Predicted effects of nanobody edits on binding to a carboxypeptidase regulatory-like domain-containing protein

The target is a carboxypeptidase regulatory-like domain-containing protein from Pseudomonadota.

Target sequence: MPQIILMQPGQPVADFGVIGTKITVAGAMVDAADHQSDSGQIVEIRHNGATAQVGGDGAYLAIIEIPPAQYSDAVYGGEGEPDTPAQRLPLDPNTLVITLWPTA

Starting nanobody, numbered sequentially: ELQLVESGGGLVQAGGSLTVSCAASGDTSGIRNMGWSRQAPGKERELVAEIFRNGLAIYADTVKGRFTISRDNAKNTLYLQMNSLKPEDTAMYYCAANLRSDSPILPAHWGQGTQVTVSG

In silico complex, binder last:
């Protein structure tokens, strides 16, 4: 489960949902795994009056902090190149941080 | 516990510049990211700028190119340099910080604010 930060507790926030690494905020959907990089990423969900969207203009609804990609250890069976090179691990949804801004 | 205290607000003429500061004290070791928000009378509090642990910064469209957020980790101090100020920038400016925690849902931590008033 991602870490949720409420900028102003008690105020209404956009309807949001999380299934694995897929995050929906006011109908805009982001797969955090598609955005993950070796340095980490920030994804903005904003509302431009009529619709919510990833990035663009308008009031902030949510900010999604995505950690840097993690890698497995390489596995060696002999000299030279490893038998199993380091592998990029799946994004763990528990490492995500979602900050929610009030809608009103 | 974490405390955030803003300072540096005041009255400034349109076109002028001002720097506001936020000193973090107490339990500062868990701070993830810090930011500035503002609230004008009769309006909702809005994000102005935020700086993240990896050094990235984001800005509201209304302040891009005019405001610069920065953080001095040695002094546990957050800064907002505001240039080319407009009357529309008049607001109470609040410092916020988000902490690391095992709790699934947390509130942000806020300071009490510093007033910036832009005349002209």
């Amino acid at each position: 489960m991602p870490q949720i930060i409420l900028m102003q507790p008690g105020q209404p926030v956009a309807d949001f949902g999380v299934i694995g690494t897929k995050i929906t905020v006011a109908g805009a959907m982001v797969d955090a795994a598609d955005h993950q990089s070796d340095s980490g990423q920030i994804v903005e969900i904003r509302h431009n009056g009529a619709t919510a969207q990833v990035g663009g203009d308008g009031a902030y609804l949510a900010i999604i902090e995505i950690p840097p990609a993690q890698y497995s250890d390489a596995v060696y069976g002999g000299e030279g190149e490893p038998d199993t090179p380091a592998q990029r691990l799946p994004l763990d949804p528990n490492t995500l941080v979602i900050t929610l801004w009030p809608t009103a | 516990e974490l405390q955030l205290v803003e300072s540096g607000g005041g009255l400034v003429q349109a076109g002028g510049s001002l720097t506001v500061s936020c000193a973090a004290s107490g339990d500062t070791s868990g701070i993830r990211n810090m930011g500035w928000s503002r609230q004008a009378p009769g309006k909702e509090r809005e994000l102005v700028a935020e700086i993240f642990r990896n050094g990235l910064a984001i800005y509201a469209d209304t302040v891009k190119g005019r405001f610069t957020i920065s953080r001095d980790n040695a002094k546990n101090t957050l800064y907002l340099q505001m240039n080319s100020l407009k009357p529309e920038d008049t607001a109470m400016y609040y410092c916020a910080a988000n902490l690391r925690s095992d709790s699934p849902i947390l509130p942000a931590h806020w300071g009490q604010g510093t007033q910036v008033t832009v005349s002209g």

All structures and binding effects here are computed, and confirming them would take experiments.

The first mutant, S101G, alters a CDR3 serine that grazes target Gln3. Against the starting design, its predicted binding is judged far worse. No reliable complex emerges, and so slight a contact does not explain the loss, though glycine may make the loop too flexible.

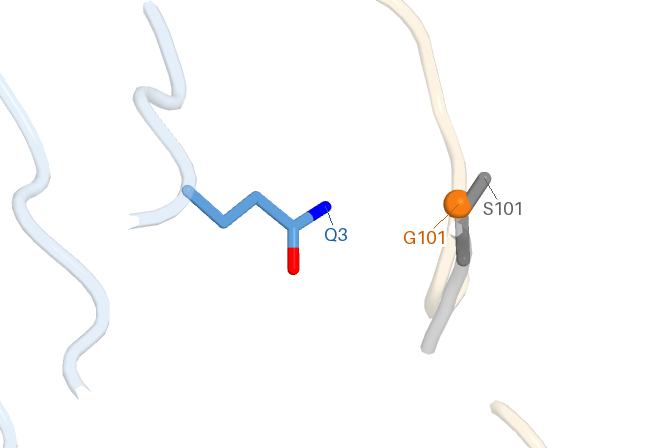
S101G beside target Gln3, with the old side chain in gray, the new in orange and target residues in blue. Here and below, any dashes link polar atoms that lie close in one sampled model; only those that persist from model to model count as bonds in the text.

I58F enlarges a CDR2 residue that rests against target Ile63. The edit seems to hurt predicted binding badly. The binder cannot be placed with confidence, perhaps because the ring is too bulky for this site.

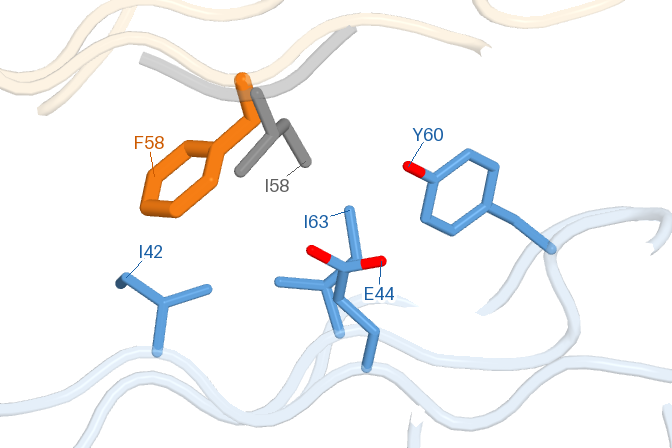
I58F laid onto the earlier pose, with target Ile42, Glu44, Tyr60 and Ile63.

R32K+N33K+F52Y+I58L spans CDR1 and CDR2. Binder Arg32 forms a salt bridge with target Glu65 and touches target Val97, while binder Asn33 brushes the same glutamate. Binder Phe52 covers target Ile42, Ile63 and Glu65, and binder Ile58 also meets Ile63. The mutant is expected to show a large loss in affinity relative to the start. Its placement is uncertain, and no edit can be singled out.

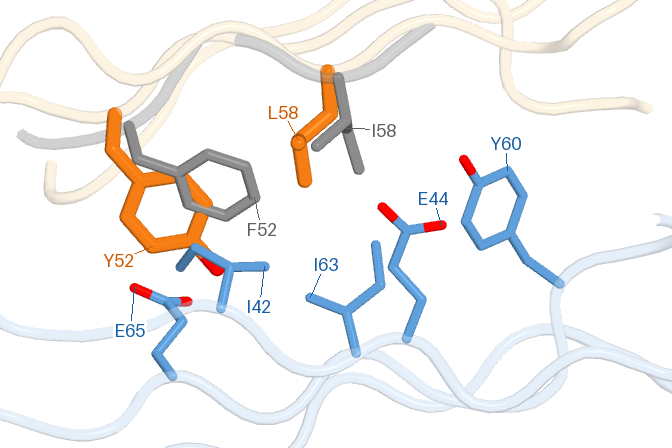
F52Y+I58L laid onto the earlier pose, with target Ile42, Tyr60, Ile63 and Glu65.

In N54Y+A108Y, binder Asn54 originally skims target Ser39 and Gly40, while binder Ala108 touches target Met7 and pairs its backbone with target Leu6. Predicted binding is judged about equivalent, so the starting design stays. Binder Tyr54 reaches target Gly40, Pro67 and Pro68, and binder Tyr108 adds target Ile5 to the alanine's contacts. Both sites appear to have room for a ring, without net benefit.

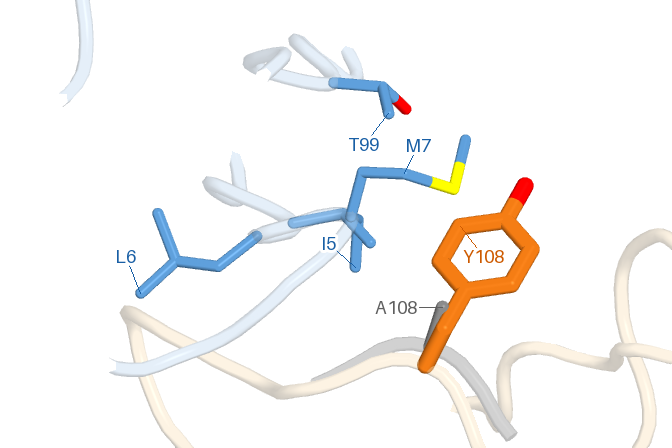
A108Y with target Ile5, Leu6, Met7 and Thr99.

N54D+I105L changes the same asparagine and binder Ile105, which lies against target Ile4 and Leu6. The pair seems to hurt predicted binding severely. No dependable pose results, and either the new charge or the altered branching could be responsible.

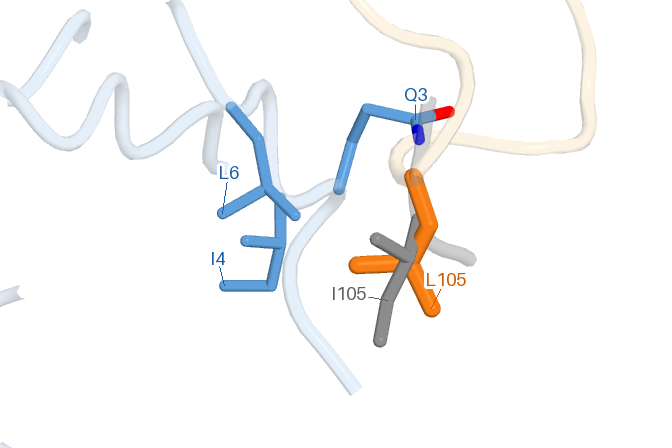
I105L laid onto the earlier pose, with target Gln3, Ile4 and Leu6.

S101L+I105V replaces the binder's serine near target Gln3 and its isoleucine on target Ile4 and Leu6. A loss in affinity is expected relative to the start. The complex is poorly defined, though valine may cover the target strand less well.

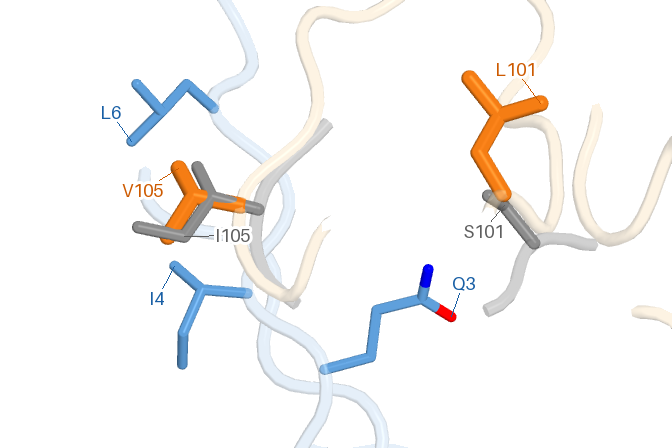
S101L+I105V with target Gln3, Ile4 and Leu6.

P104I+I105W again edits binder Ile105, along with binder Pro104, whose backbone hydrogen-bonds to that of target Ile4. Modelled binding is judged far worse. With no trustworthy pose, lost proline rigidity and crowding by tryptophan are both plausible causes.

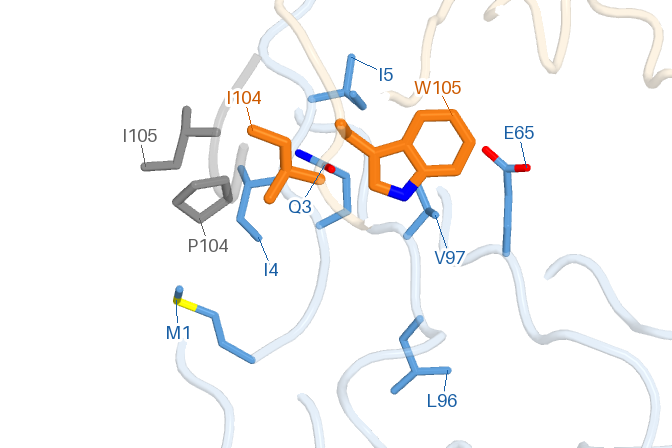
P104I+I105W laid onto the earlier pose, with target residues including Gln3, Ile4, Ile5 and Val97.

F52L+I105V shrinks binder Phe52, on target Ile42, Ile63 and Glu65, and binder Ile105, on target Ile4 and Leu6. The combination seems to hurt predicted binding greatly. The binder finds no convincing position, possibly because both patches lose hydrophobic surface.

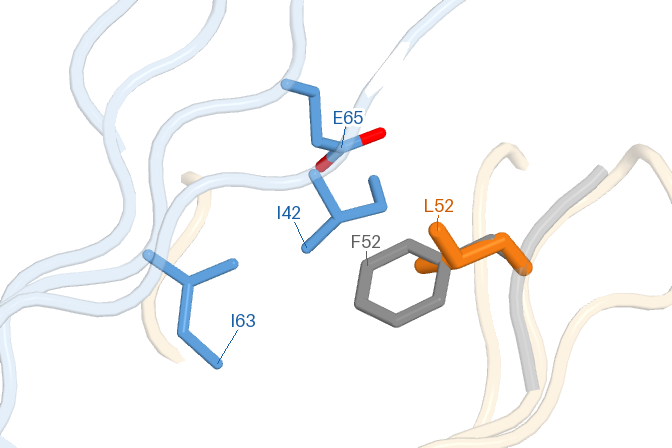
F52L laid onto the earlier pose, with target Ile42, Ile63 and Glu65.

N98V replaces a CDR3 asparagine that sits against target Ile5. The binder is expected to show a large gain in affinity, and this mutant becomes the best design so far. Binder Val98 keeps the same partner, although binder Ile105 loosens from target Ile4. A nonpolar side chain probably suits target Ile5 better than an amide, which is costly to bury without hydrogen bonds.

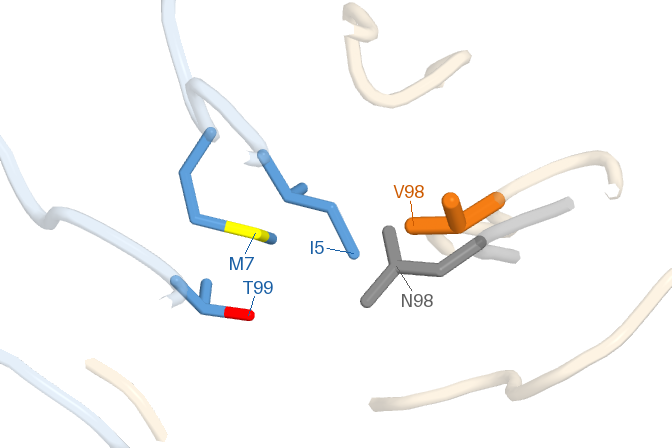
N98V with target Ile5, Met7 and Thr99.

G30R+R53S+L56R+I58V is made on that background. Binder Gly30 and Arg53 have no stable target contact, binder Leu56 grazes target Gly40 and Ile42, and binder Ile58 now meets target Ile42, Tyr60 and Ile63. Predicted binding is judged better, and all four edits carry forward. Binder Arg56 lies on target Ile42, binder Val58 on target Tyr60, and binder Ser53 brushes target Glu65, while binder Arg30 stays free. Framework Arg45, Glu50 and Asp61 gain contacts with target Gln8, Met7 and Gly58, respectively. The binder may sit more snugly, but the credit cannot be divided.

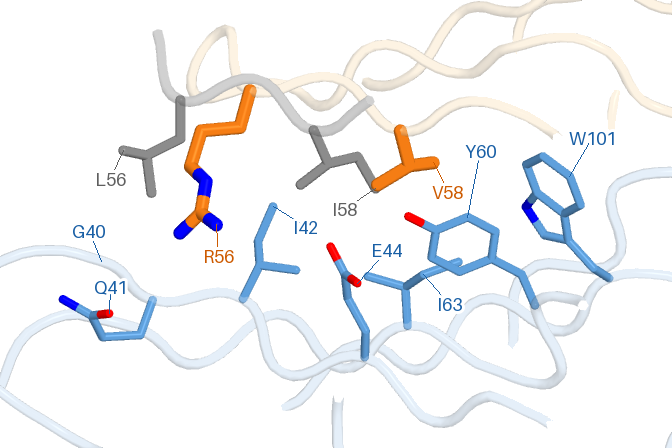
L56R+I58V with target residues including Gly40, Ile42, Tyr60 and Ile63.

R32L+F52T+N54L+V58L removes the binder's salt bridge to target Glu65 and its ring over target Ile42 and Ile63. It also changes binder Asn54, near target Gly40, and binder Val58, on target Tyr60. The set seems to hurt predicted binding. Binder Leu32 only skims target Ile5, binder Thr52 misses target Ile63, and binder Asp61 loses its salt bridge to target Arg46. New packing by binder Leu54 and Leu58 apparently fails to compensate.

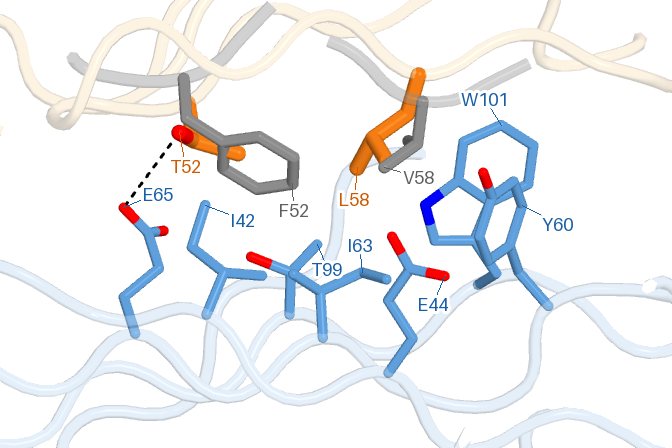
F52T+V58L with target residues including Ile42, Tyr60, Ile63 and Glu65.

R32L+F52T+S53A+V58I removes the same salt bridge and ring, and alters binder Ser53, near target Glu65, and binder Val58, on target Tyr60. A large loss in affinity is expected relative to the best design so far. The binder docks differently, with its Thr52 bonded to target Asp15 and its Ile58 against target Gly17 and Ile19. The removed side chains may help hold the original orientation.

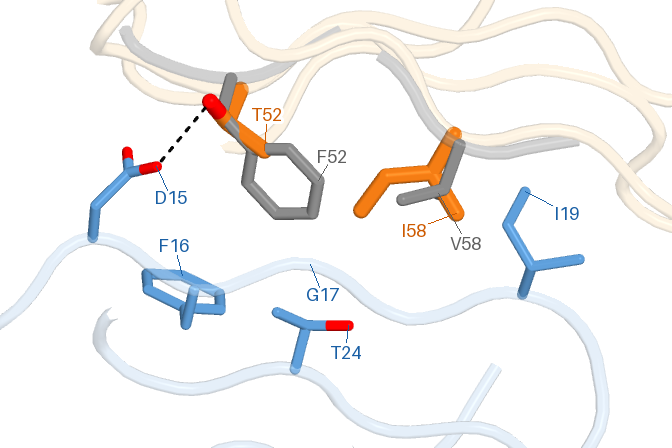
F52T+V58I, with the old binder laid onto the new pose, near target Asp15, Gly17 and Ile19.

N33M+A57I exchanges binder Asn33, now hydrogen-bonded to target Glu65, and binder Ala57, which has no persistent target contact. Computed binding is judged better, and both edits are kept. Binder Met33 reaches target Ile5, binder Ser53 takes up a hydrogen bond to target Glu65, and binder Asn54 bonds to the backbone of target Gln41. Extra nonpolar cover on target Ile5 is a likely reason, though binder Ile57, still without a steady partner, could act indirectly.

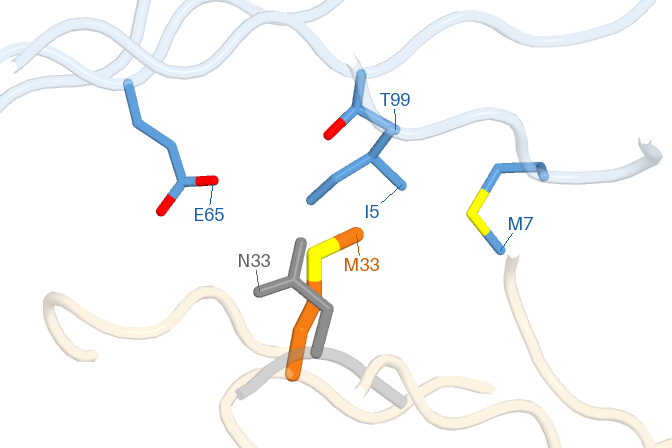
N33M with target Ile5, Met7, Glu65 and Thr99.

R32F+V98R replaces the binder's arginine on target Glu65 and Val97 and its valine on target Ile5. The pair seems to hurt predicted binding sharply. No reliable structure is obtained, but removing a salt bridge and putting charge on a hydrophobic patch could each be costly.

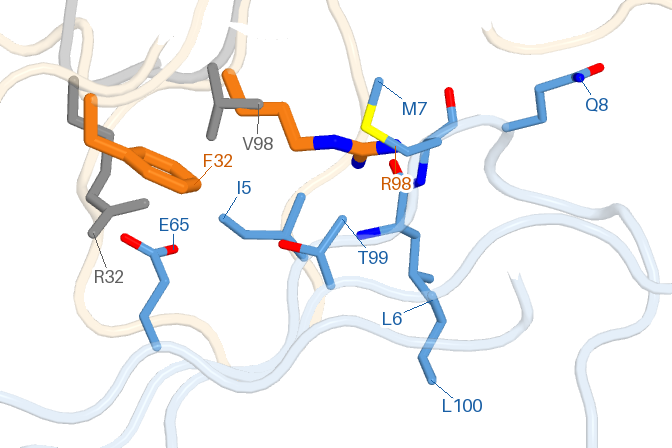
R32F+V98R laid onto the earlier pose, with target residues including Ile5, Met7 and Glu65.

R56A+L106G truncates binder Arg56, which now hydrogen-bonds to target Gly40 and Gln41 and touches target Ile42. It also strips binder Leu106, which covers target Ile5 and pairs its backbone with target Ile4 and Leu6. The mutant is expected to show a large loss in affinity. Binder Ala56 retains only target Ile42, while binder Gly106 keeps its backbone bonds but leaves target Ile5. Lost leucine packing and a looser loop may be the cause, although the edits are not separated.

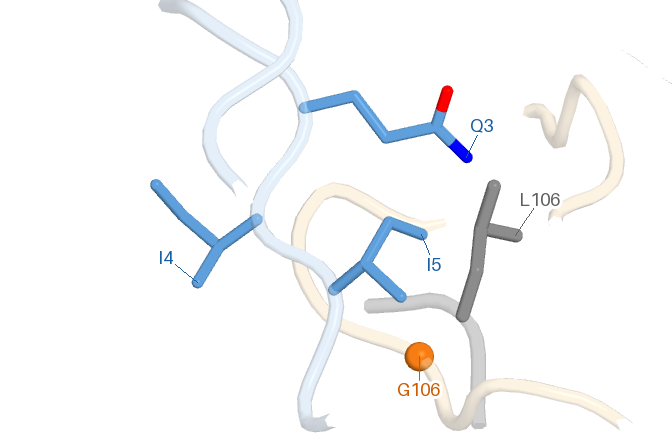
L106G with target Gln3, Ile4 and Ile5.

R56S+A108V changes the same arginine and binder Ala108, which touches target Met7 and bonds to the backbone of target Leu6. Predicted binding is judged better, making this the best design so far. Binder Ser56 stays on target Ile42 and binder Val108 on target Met7, while binder Asn54 shifts its hydrogen bond to target Gly40. The arginine's hydrogen bonds and the backbone bonds to target Leu6 disappear, so the contacts do not readily explain the gain. Valine may simply fit the methionine better.

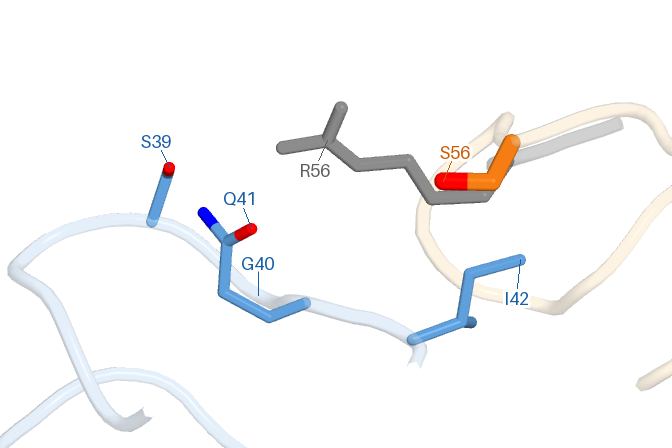
R56S with target Ser39, Gly40, Gln41 and Ile42.

F52L+N54L+S56L+I105V replaces the binder's ring over target Ile42, Ile63 and Glu65, its asparagine on target Gly40, its serine on target Ile42 and its isoleucine now grazing target Ile4. The set seems to hurt predicted binding heavily. Binder Leu54, Leu56 and Val105 all find contacts, but binder Leu52 misses target Ile63, and binder Arg32 leaves target Glu65 and Val97 for target Gln3. Disruption around that glutamate probably outweighs the added packing.

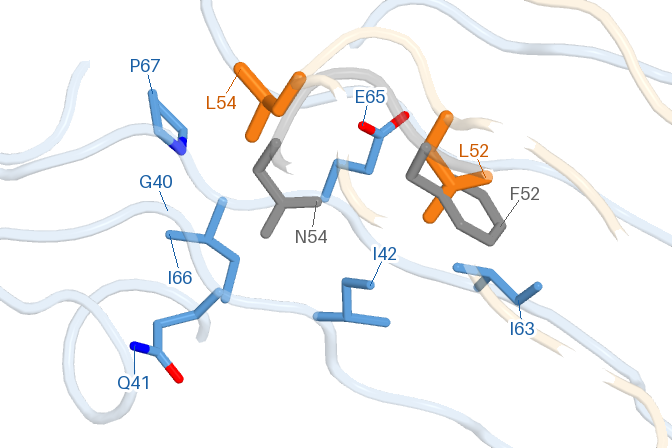
F52L+N54L with target residues including Gly40, Ile42, Ile63 and Glu65.

The best design overall is the R56S+A108V mutant, which differs from the start by G30R+N33M+R53S+L56S+A57I+I58V+N98V+A108V. It is predicted to bind far better than the start, with a confidently modelled interface.

Final sequence: ELQLVESGGGLVQAGGSLTVSCAASGDTSRIRMMGWSRQAPGKERELVAEIFSNGSIVYADTVKGRFTISRDNAKNTLYLQMNSLKPEDTAMYYCAAVLRSDSPILPVHWGQGTQVTVSG

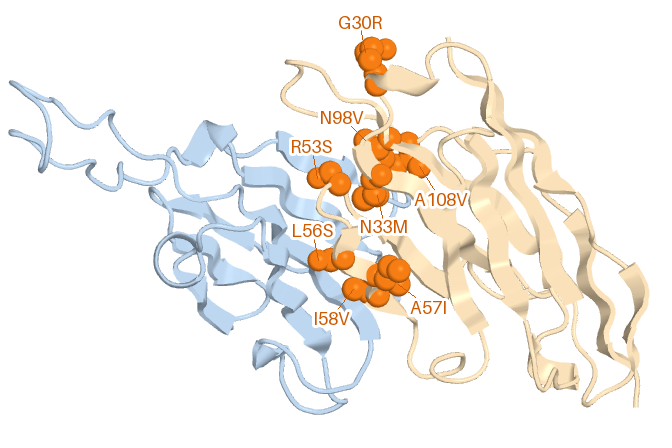
The final complex, with the target in pale blue, the binder in pale orange and side chains that differ from the start as orange spheres.

The predictions favor a binder that covers target Ile5 and Met7 with nonpolar side chains. Binder Val98, the only gain traced to a single edit, joins Met33 and Leu106 around the isoleucine, while binder Val108 and Trp110 meet the methionine. The backbones of binder Pro104 and Leu106 pair with target Ile4. Elsewhere, the favored design keeps binder Phe52 over target Ile42 and Ile63, a compact binder Val58 by target Tyr60, and framework Leu47 on target Tyr60 and Trp101. Salt bridges link binder Arg32 to target Glu65 and binder Asp61 to target Arg46.

In the binder, the predictions disfavor glycine at 101 and phenylalanine at 58, each tested alone. Evidence from combined edits also argues against arginine at 98, glycine at 106 and replacing Arg32, Phe52 or Ile105, even with similar residues.